# Nanobody variants against a bacterial transcriptional regulatory protein

Target, a bacterial transcriptional regulatory protein: MTDFMHQVNLDRQDVRILDLLQRDSRISRVHLAEQVNLSASQCYRRLKRLEESGLIARYVTLLNLEKAGFDVCAMVMVSFSKTAANARNRLLQLINDLDEIQECYSASGEYDFVLRVNCTGMRAYSELINKKLLSDTVVAIHSYILMDCLKFSTAVPLQANS

Starting nanobody, numbered sequentially along the chain: EVQLVESGGGVVQPGGSLRLSCAASGFTLGDSNVYWYRQAAGIERELIASIRNDGKKSYVDSVKGRFTISRDNSENTMYLQMNSLRAEDTGLYYCATHAKEGLSYELVWGQGTLVTVSS

Folding the sequences together gives this model.
Amino acid sequence: MTDFMHQVNLDRQDVRILDLLQRDSRISRVHLAEQVNLSASQCYRRLKRLEESGLIARYVTLLNLEKAGFDVCAMVMVSFSKTAANARNRLLQLINDLDEIQECYSASGEYDFVLRVNCTGMRAYSELINKKLLSDTVVAIHSYILMDCLKFSTAVPLQANS
Amino acid sequence: EVQLVESGGGVVQPGGSLRLSCAASGFTLGDSNVYWYRQAAGIERELIASIRNDGKKSYVDSVKGRFTISRDNSENTMYLQMNSLRAEDTGLYYCATHAKEGLSYELVWGQGTLVTVSS
């Protein structure tokens, strides 16, 4: 094993634990231990190590957003002004204060930021863009309203490295 | 065709006044944010006045109390009233607003109108 890889070391059992948790983190510890052929105490120690290493970042609940009344999901590309004073930071601060915006990525290319947005309806979406997001910090906004979610997964394929 | 056209620039003595107009065509100003910028020779274009969609007006310190931004949605036009003009106000003045097309917004600019303050 080489030192140039600053990754968490994962054996075959670690990978099996993470595969199960990524798909359903409510799996009981007893059932998890059975599925990976470990004792309950062995499974607990491995899980604790994975959590303390930060490889398991956090546990969250994913909602069915449509059932929660969020009928509009959008991908929003934003270009900010290169000449307005402190435009990048002012826009970031505004984005951080808007709960309708779940994700913001800096990007290379034609647009500076890519946002993932969820709103209750098109009127709320229009107000978010026009009355909250648009300012002297913004040169362009281009939006895609996302229709059907044809695939969603948070699970990534892992390989053992030890 | 989305356009902004500035007018009202010219030569004026220090202490004088000018009123700049910016007419929009091909789209409706509505309650969009509206802006006036100034560009002096050798300097980057700077925002000097704005009206937000909620009606709040903002000015940079160098023009506060002397300039007034306004708009008339029935004429689809925005204005900049410039009083007590100084030599350092000389420059090219641009209006700007976000034009909407479908779900996209782009900042559109006028061509600029020249203001020269000299004795």

All structures and outcomes here are computed predictions, and none comes from an experiment.

## Around the target's Leu134 loop

Problem: In the binder's CDR3, His98 rests on target Leu134 and hydrogen-bonds to the Val138 backbone, while Glu106 grazes target Val139 and Ala140. What does H98Y+E106I do?

Solution: It comes out behind in the prediction, so the starting design remains the baseline. Tyr98 adds packing on target Val138 and Val139 and a bond to the Ser135 backbone, and Ile106 reaches target His142. Binder Tyr35 loses its packing on target Ser135, however, so the new contacts may come at a neighbour's expense.

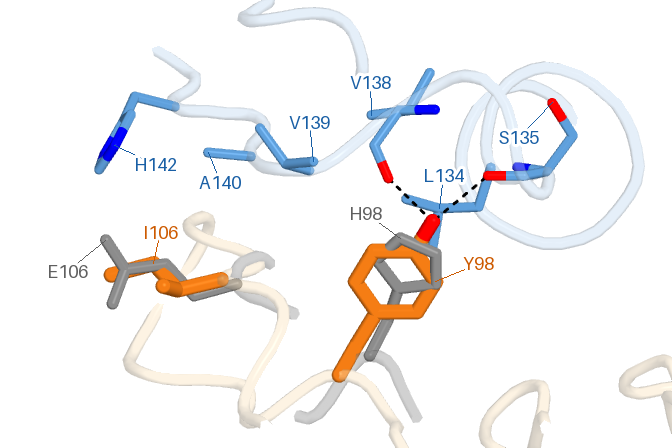
H98Y+E106I near target Leu134, Val139 and His142, with old side chains gray, new ones orange and target residues blue. Only one of the repeated predictions is pictured each time, with dashes for its possible hydrogen bonds; the text follows the consensus of the predictions, so the two can differ.

Problem: Tyr35 in CDR1 lies against target Ser135 and Asp136, bonding to the Ser135 backbone. Tyr105 in CDR3 covers target Ile129, Leu134 and Ile141, pairing backbones with the last. How does Y35E+Y105F fare?

Solution: The modelled interaction gets much weaker, and the binder cannot be placed reliably. Glutamate may be repelled by target Asp136, though losing the Tyr105 hydroxyl could also matter.

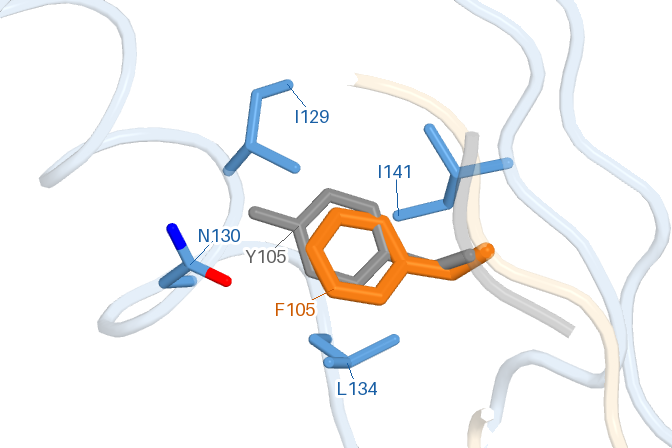
Y105F beside target Ile129, Asn130, Leu134 and Ile141.

Problem: Binder Tyr35 and His98 both offer the target loop a ring and a hydrogen bond. What happens with the amides of Y35N+H98Q?

Solution: This variant falls far behind in the prediction, with no trustworthy structure to inspect. Amides can hydrogen-bond, but perhaps lack the reach or packing surface needed at one or both positions.

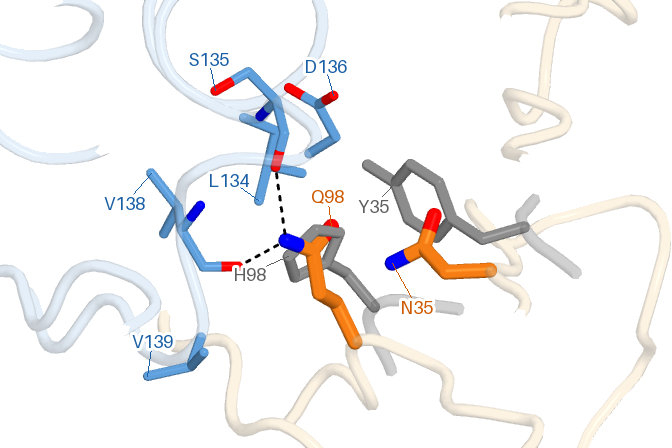
Y35N+H98Q near target Leu134, Ser135, Asp136 and Val138.

Problem: Asp31 in CDR1 has no stable target contact, whereas binder His98 bonds to target Val138. Where does D31N+H98F land?

Solution: Far behind the baseline in the prediction. Asn31 stays unengaged. Phe98 touches target Leu134, Val138 and Val139 but drops the hydrogen bond, and binder Tyr35 stops packing against Ser135. These losses may matter in this setting, though they hardly explain so large a fall.

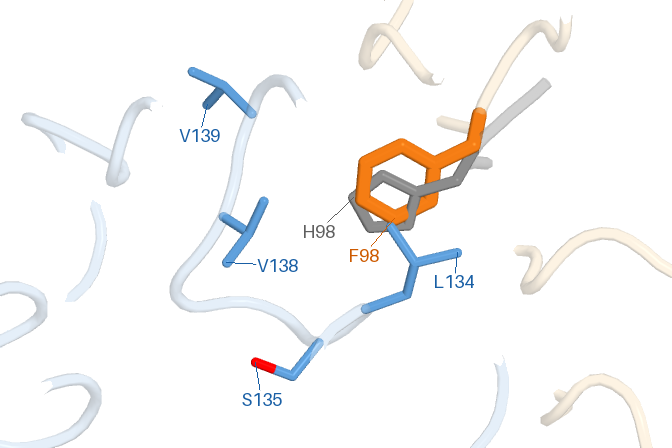
H98F among target Leu134, Ser135, Val138 and Val139.

Problem: Asn33 in CDR1 hydrogen-bonds to the backbone of target Leu134, while nearby Asp31 has no steady partner. What follows from D31Q+N33Y?

Solution: A much weaker modelled interaction. Gln31 finds no partner either, and Tyr33 trades the bond for contact with target Leu134 and Ser135. Binder Tyr35 loses its Ser135 packing and binder Ser104 its bond to target His142, suggesting that a bulky ring here shifts the whole fit.

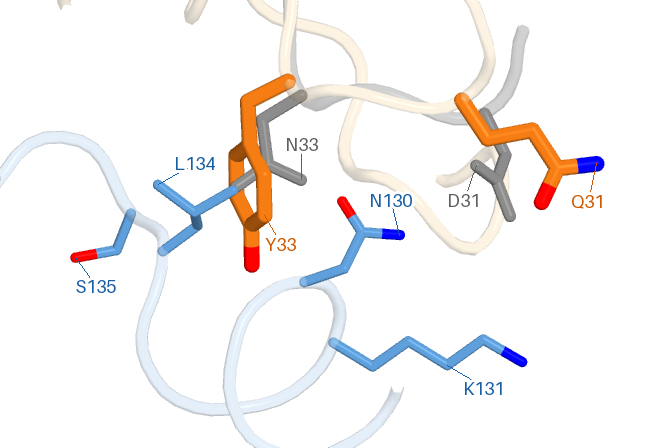
D31Q+N33Y near target Asn130, Lys131, Leu134 and Ser135.

## The target's Ser143 strand and the interface rim

Problem: Asn53 in CDR2 bonds to the backbone of target Asn130 and touches Lys131. Leu103 in CDR3 sits on target Ser143 and Ile145. What does N53G+L103F bring?

Solution: The modelled interaction gets stronger, and this variant becomes the baseline. Gly53 gives up those contacts, but Phe103 keeps leucine's partners, extends to the helical target residues Met122 and Tyr125, and pairs backbones with Ser143. The larger ring plausibly bridges helix and strand, although the two mutations are not tested apart.

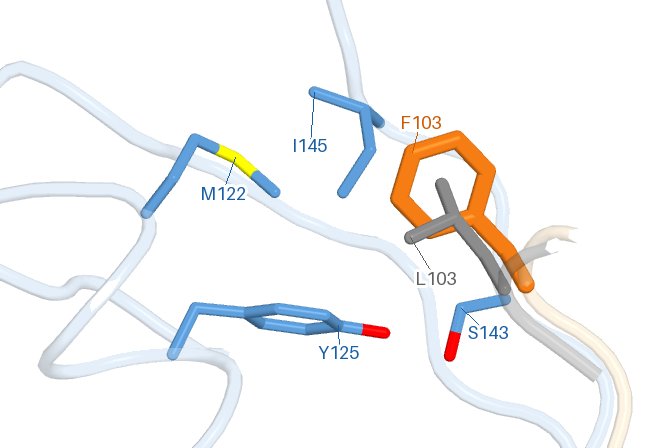
L103F with target Met122, Tyr125, Ser143 and Ile145.

Problem: Binder Tyr35 rests on target Ser135 and Asp136, and Ser104 in CDR3 bonds to target His142. How does Y35P+S104N compare?

Solution: It comes out far behind in the prediction. Asn104 holds His142 and adds a bond to target Ser143, but Pro35 makes no lasting contact, and binder Phe103 lets go of Ser143 and Ile145. New contacts from binder Arg45, Leu47 and Ser50 to target Thr83, Ala84 and Asp136 suggest a shifted pose, perhaps because proline removes the aromatic ring and strains the backbone.

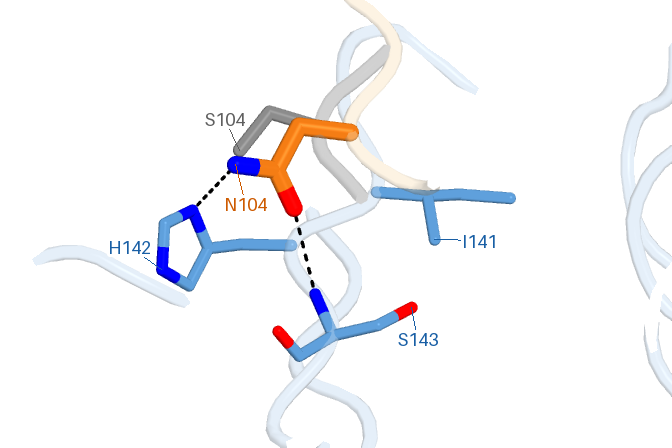
S104N beside target Ile141, His142 and Ser143.

Problem: Neither Lys56 in CDR2 nor Lys100 in CDR3 touches the target consistently. What should we expect of K56S+K100Q?

Solution: The variant comes out ahead in the prediction, and both mutations join the baseline. Ser56 and Gln100 are just as detached, so contacts do not explain the gain. Reduced positive charge is one possible cause.

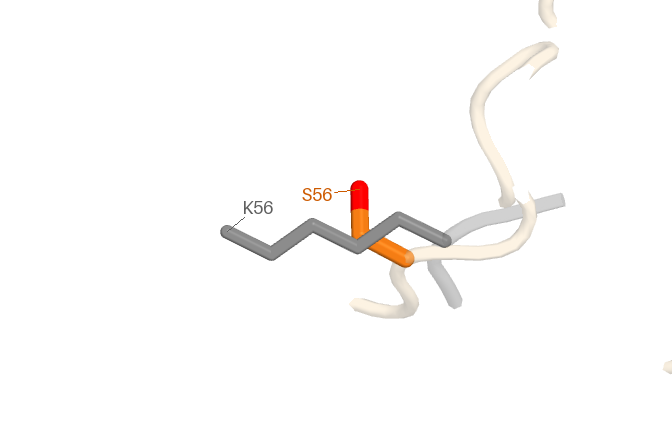
K56S, with no target residue near enough to draw.

## The target's Val139 and the adjoining loop

Problem: Binder Asn33 bonds to the backbone of target Leu134. Leu107 in CDR3 lies against target Val139 and pairs backbones with it. Which way does N33P+L107K go?

Solution: Toward a stronger modelled interaction, making it the new baseline. Pro33 nestles against Leu134 and Lys107 retains both Val139 interactions, though binder Arg52 loses a bond to target Lys131 and binder Tyr105 its packing on Asn130. Proline may steady CDR1 while supplying a compact nonpolar surface, but its share of the gain is unknown.

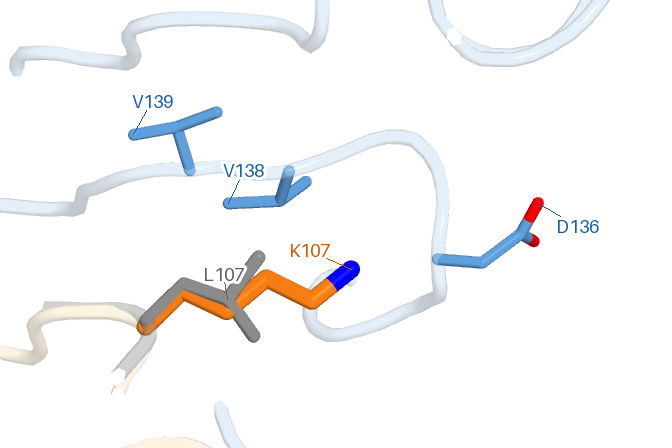
L107K near target Asp136, Val138 and Val139.

Problem: Binder His98 still engages target Leu134 and Val138, and Lys107 holds target Val139. What comes of H98Y+K107L?

Solution: The prediction is about level, so the baseline stays. Tyr98 adds contact with target Val139 and a bond to the Ser135 backbone, and binder Ser32 bonds to target Asn130, all without net benefit. Leu107 keeps lysine's contacts, as expected where the hydrogen bond belongs to the backbone.

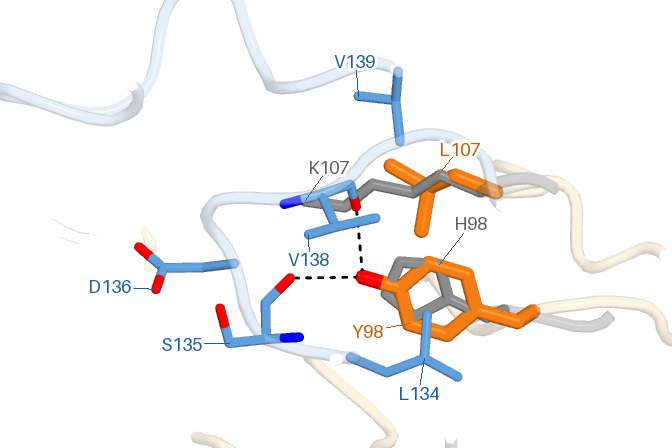
H98Y+K107L along target Leu134, Ser135, Val138 and Val139.

Problem: Binder Asp31 now leans on target Asn130, while Lys107 pairs with target Val139. What is the effect of D31K+K107R?

Solution: The modelled interaction hardly changes, and neither mutation is kept. Lys31 only brushes Asn130, and Arg107 preserves the Val139 contacts. Tolerance of a charge reversal suggests that position 31 is peripheral.

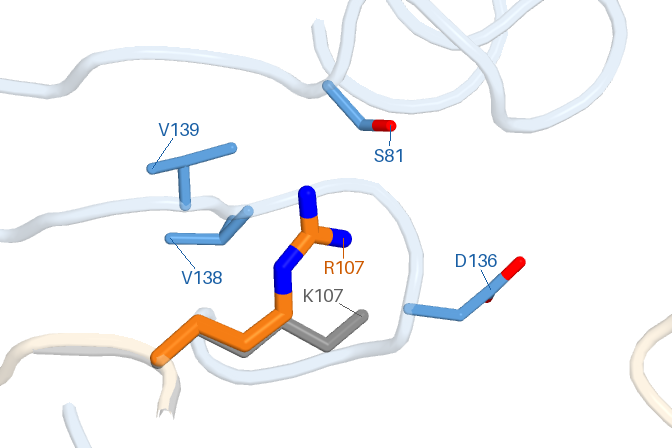
K107R with target Ser81, Asp136, Val138 and Val139.

Problem: Binder Pro33 meets target Leu134, and Lys107 meets target Val139. How does P33I+K107Y perform?

Solution: Here the modelled interaction gets weaker. Tyr107 maintains the Val139 contacts, but Ile33 scarcely reaches Leu134. Shape may count for more than hydrophobicity at position 33, although a cost from the tyrosine cannot be excluded.

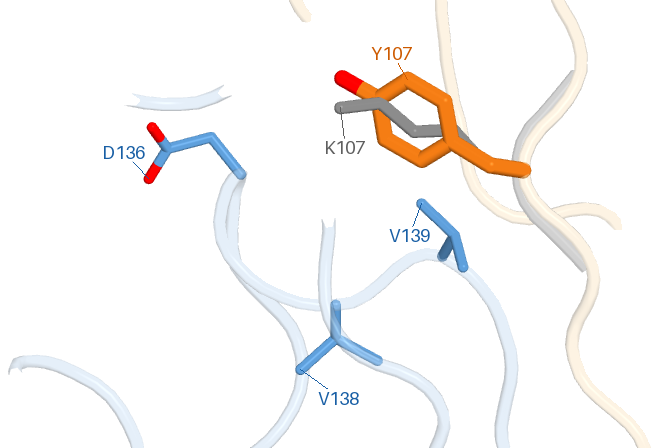
K107Y beside target Asp136, Val138 and Val139.

## Between the target's helix and strand

Problem: Binder Asp31 touches target Asn130. Binder Tyr105 now hydrogen-bonds to that same residue while covering target Ile129, Leu134 and Ile141. What does D31N+Y105W change?

Solution: Very little in the prediction, and the baseline stands. Asn31 barely reaches Asn130, and Trp105 keeps the hydrophobic contacts and backbone pairing without the Asn130 bond. Binder Phe103 gains a backbone bond to target Ser143 but leaves Tyr125, so gains and losses may cancel.

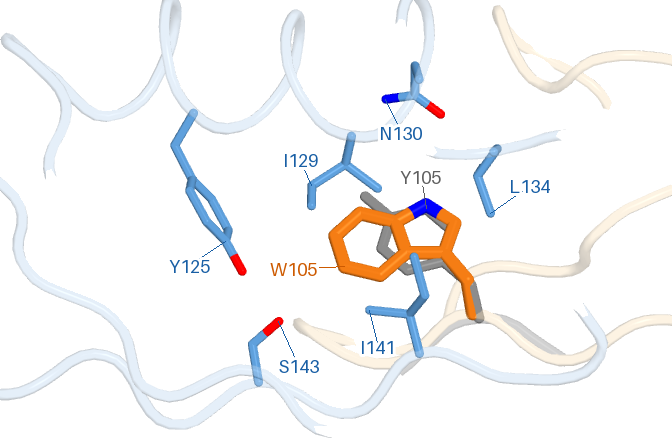
Y105W among target Tyr125, Ile129, Leu134 and Ile141.

Problem: Binder Gly53 skims target Asn130 and Lys131, while Phe103 spans target Met122, Tyr125, Ser143 and Ile145. Where does G53S+F103L finish?

Solution: It comes out behind in the prediction. Ser53 gains packing and a hydrogen bond at target Lys131. Leu103 holds the strand, backbone pairing included, but misses Met122 and Tyr125. This again suggests value in reaching the helix, though position 53 changes in both comparisons.

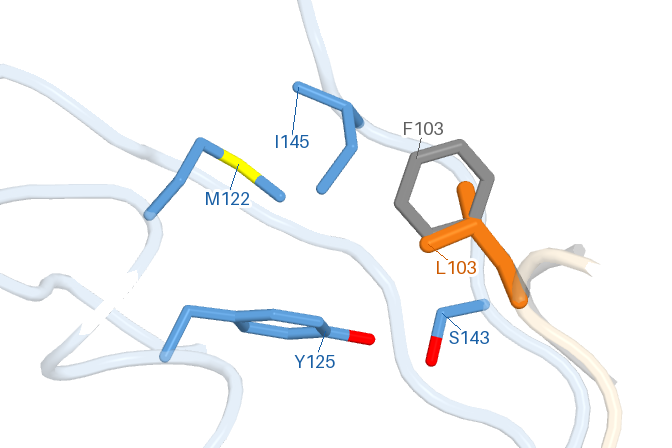
F103L with target Met122, Tyr125, Ser143 and Ile145.

## The flanks at target Lys131 and Val139

Problem: Asp54 in CDR2 makes glancing contact with target Lys131, and binder Lys107 pairs with target Val139. What about D54S+K107L?

Solution: The variant roughly ties in the prediction and is not carried forward. Both new residues keep the old contacts, and binder Ser32 adds a bond to target Asn130. Any attraction between Asp54 and Lys131 appears to contribute little.

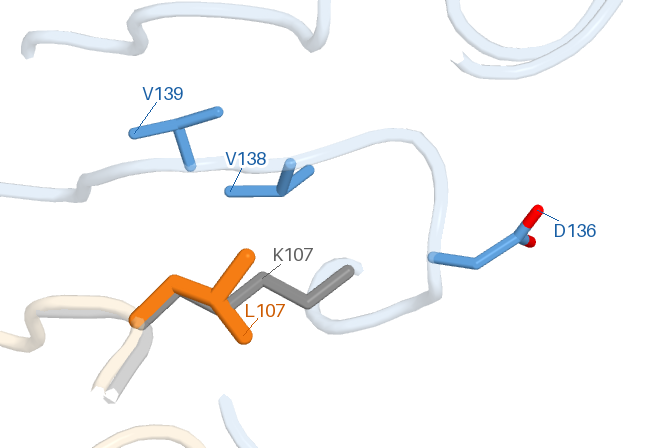
K107L near target Asp136, Val138 and Val139.

Problem: Binder His98 touches target Leu134 and bonds to Val138, while Glu106 lies at the edge of target Val139 and Ala140. How does H98F+E106R turn out?

Solution: The modelled interaction holds about steady, leaving the baseline unchanged. Phe98 exchanges the bond for packing on Val138 and Val139, Arg106 stays marginal, and binder Tyr35 loses its bond to target Ser135. Since D31N+H98F falls far behind on the starting design, the effect of phenylalanine probably depends on the surrounding sequence.

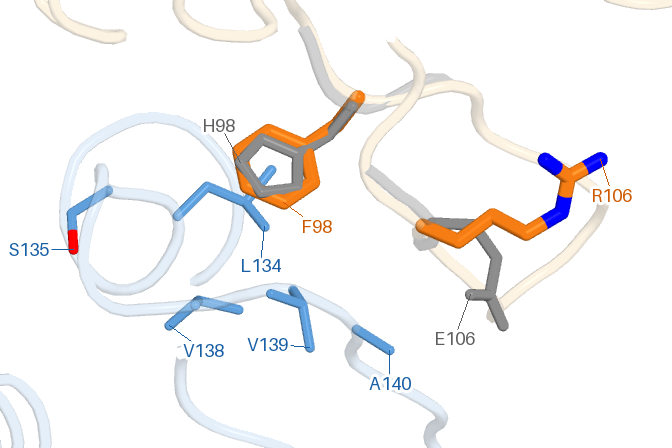
H98F+E106R near target Leu134, Val138, Val139 and Ala140.

## The patch around target Ile129 and Ile141

Problem: Binder Gly53 hardly touches target Asn130 and Lys131, and Tyr105 covers target Ile129, Leu134 and Ile141. What happens when both grow in G53Y+Y105W?

Solution: The modelled interaction weakens. Tyr53 settles against Asn130 and Lys131, and Trp105 retains tyrosine's contacts. Binder Ser104 adds packing on target His142, while Phe103 again gains a Ser143 bond and loses Tyr125. Tryptophan is tolerated alongside D31N, so bulk at position 53, alone or in this pairing, is a plausible cause.

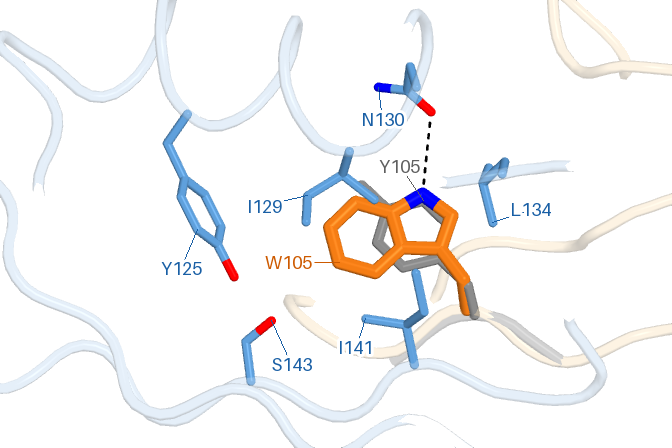
Y105W beside target Tyr125, Ile129, Asn130 and Ile141.

Problem: Binder Ser104 bonds to target His142, and Tyr105 bonds to target Asn130 while covering the hydrophobic patch. What does S104F+Y105M yield?

Solution: A variant that trails the baseline in the prediction. Phe104 touches His142 without the hydrogen bond. Met105 keeps target Ile129, Leu134 and the backbone pairing, but loses the Ile141 packing and Asn130 bond. Either the missing bonds or the slimmer side chain at 105 could be responsible.

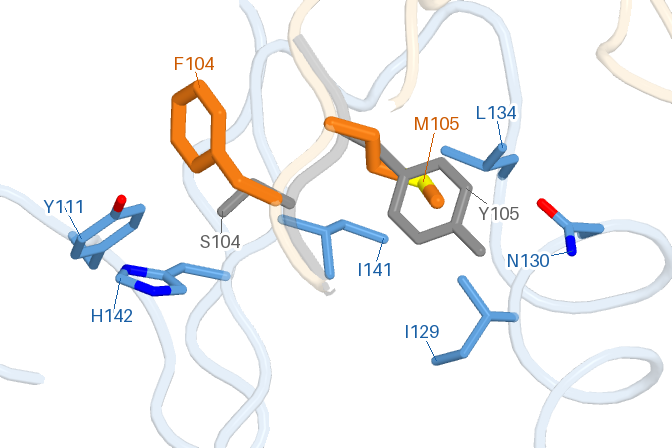
S104F+Y105M with target Ile129, Leu134, Ile141 and His142.

## The whole interface

The best design carries N33P+N53G+K56S+K100Q+L103F+L107K. It comes out far ahead of the start in the prediction, with a confidently modelled interface.

Final sequence: EVQLVESGGGVVQPGGSLRLSCAASGFTLGDSPVYWYRQAAGIERELIASIRGDGSKSYVDSVKGRFTISRDNSENTMYLQMNSLRAEDTGLYYCATHAQEGFSYEKVWGQGTLVTVSS

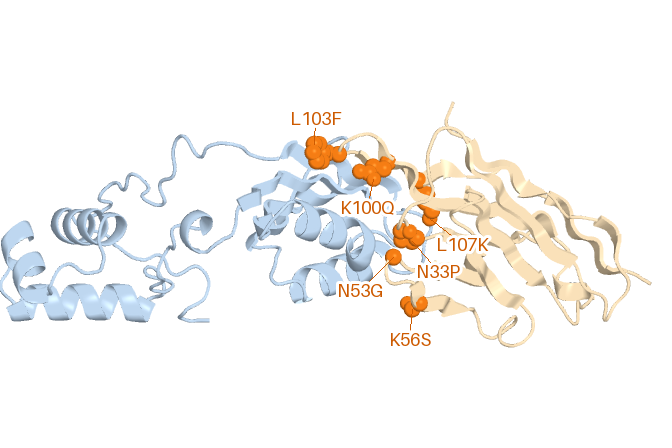
The final complex, with the target pale blue, the binder pale orange and side chains that differ from the start as orange spheres.

The predictions favor a CDR3 that runs along the target's strand, with binder positions 103, 105 and 107 pairing backbones with target Ser143, Ile141 and Val139. They favor phenylalanine at 103, reaching target Met122 and Tyr125, and a large aromatic at 105 over Ile129, Leu134 and Ile141. Between them, a small polar serine at 104 suits target His142. Position 107 accepts lysine, arginine or leucine.

At the target's Leu134 loop, the favored binder has a compact proline at 33 and tyrosine at 35, with framework Leu47 against target Asp136. Histidine serves at 98, where larger rings show no predicted advantage. Glycine at 53 and neutral residues at 56 and 100 accompany gains without forming steady contacts.

Although each was tested only in a pair, the changes the predictions discourage are replacing binder Tyr35, adding bulk at 33 or 53, and giving up the rings at 103 or 105.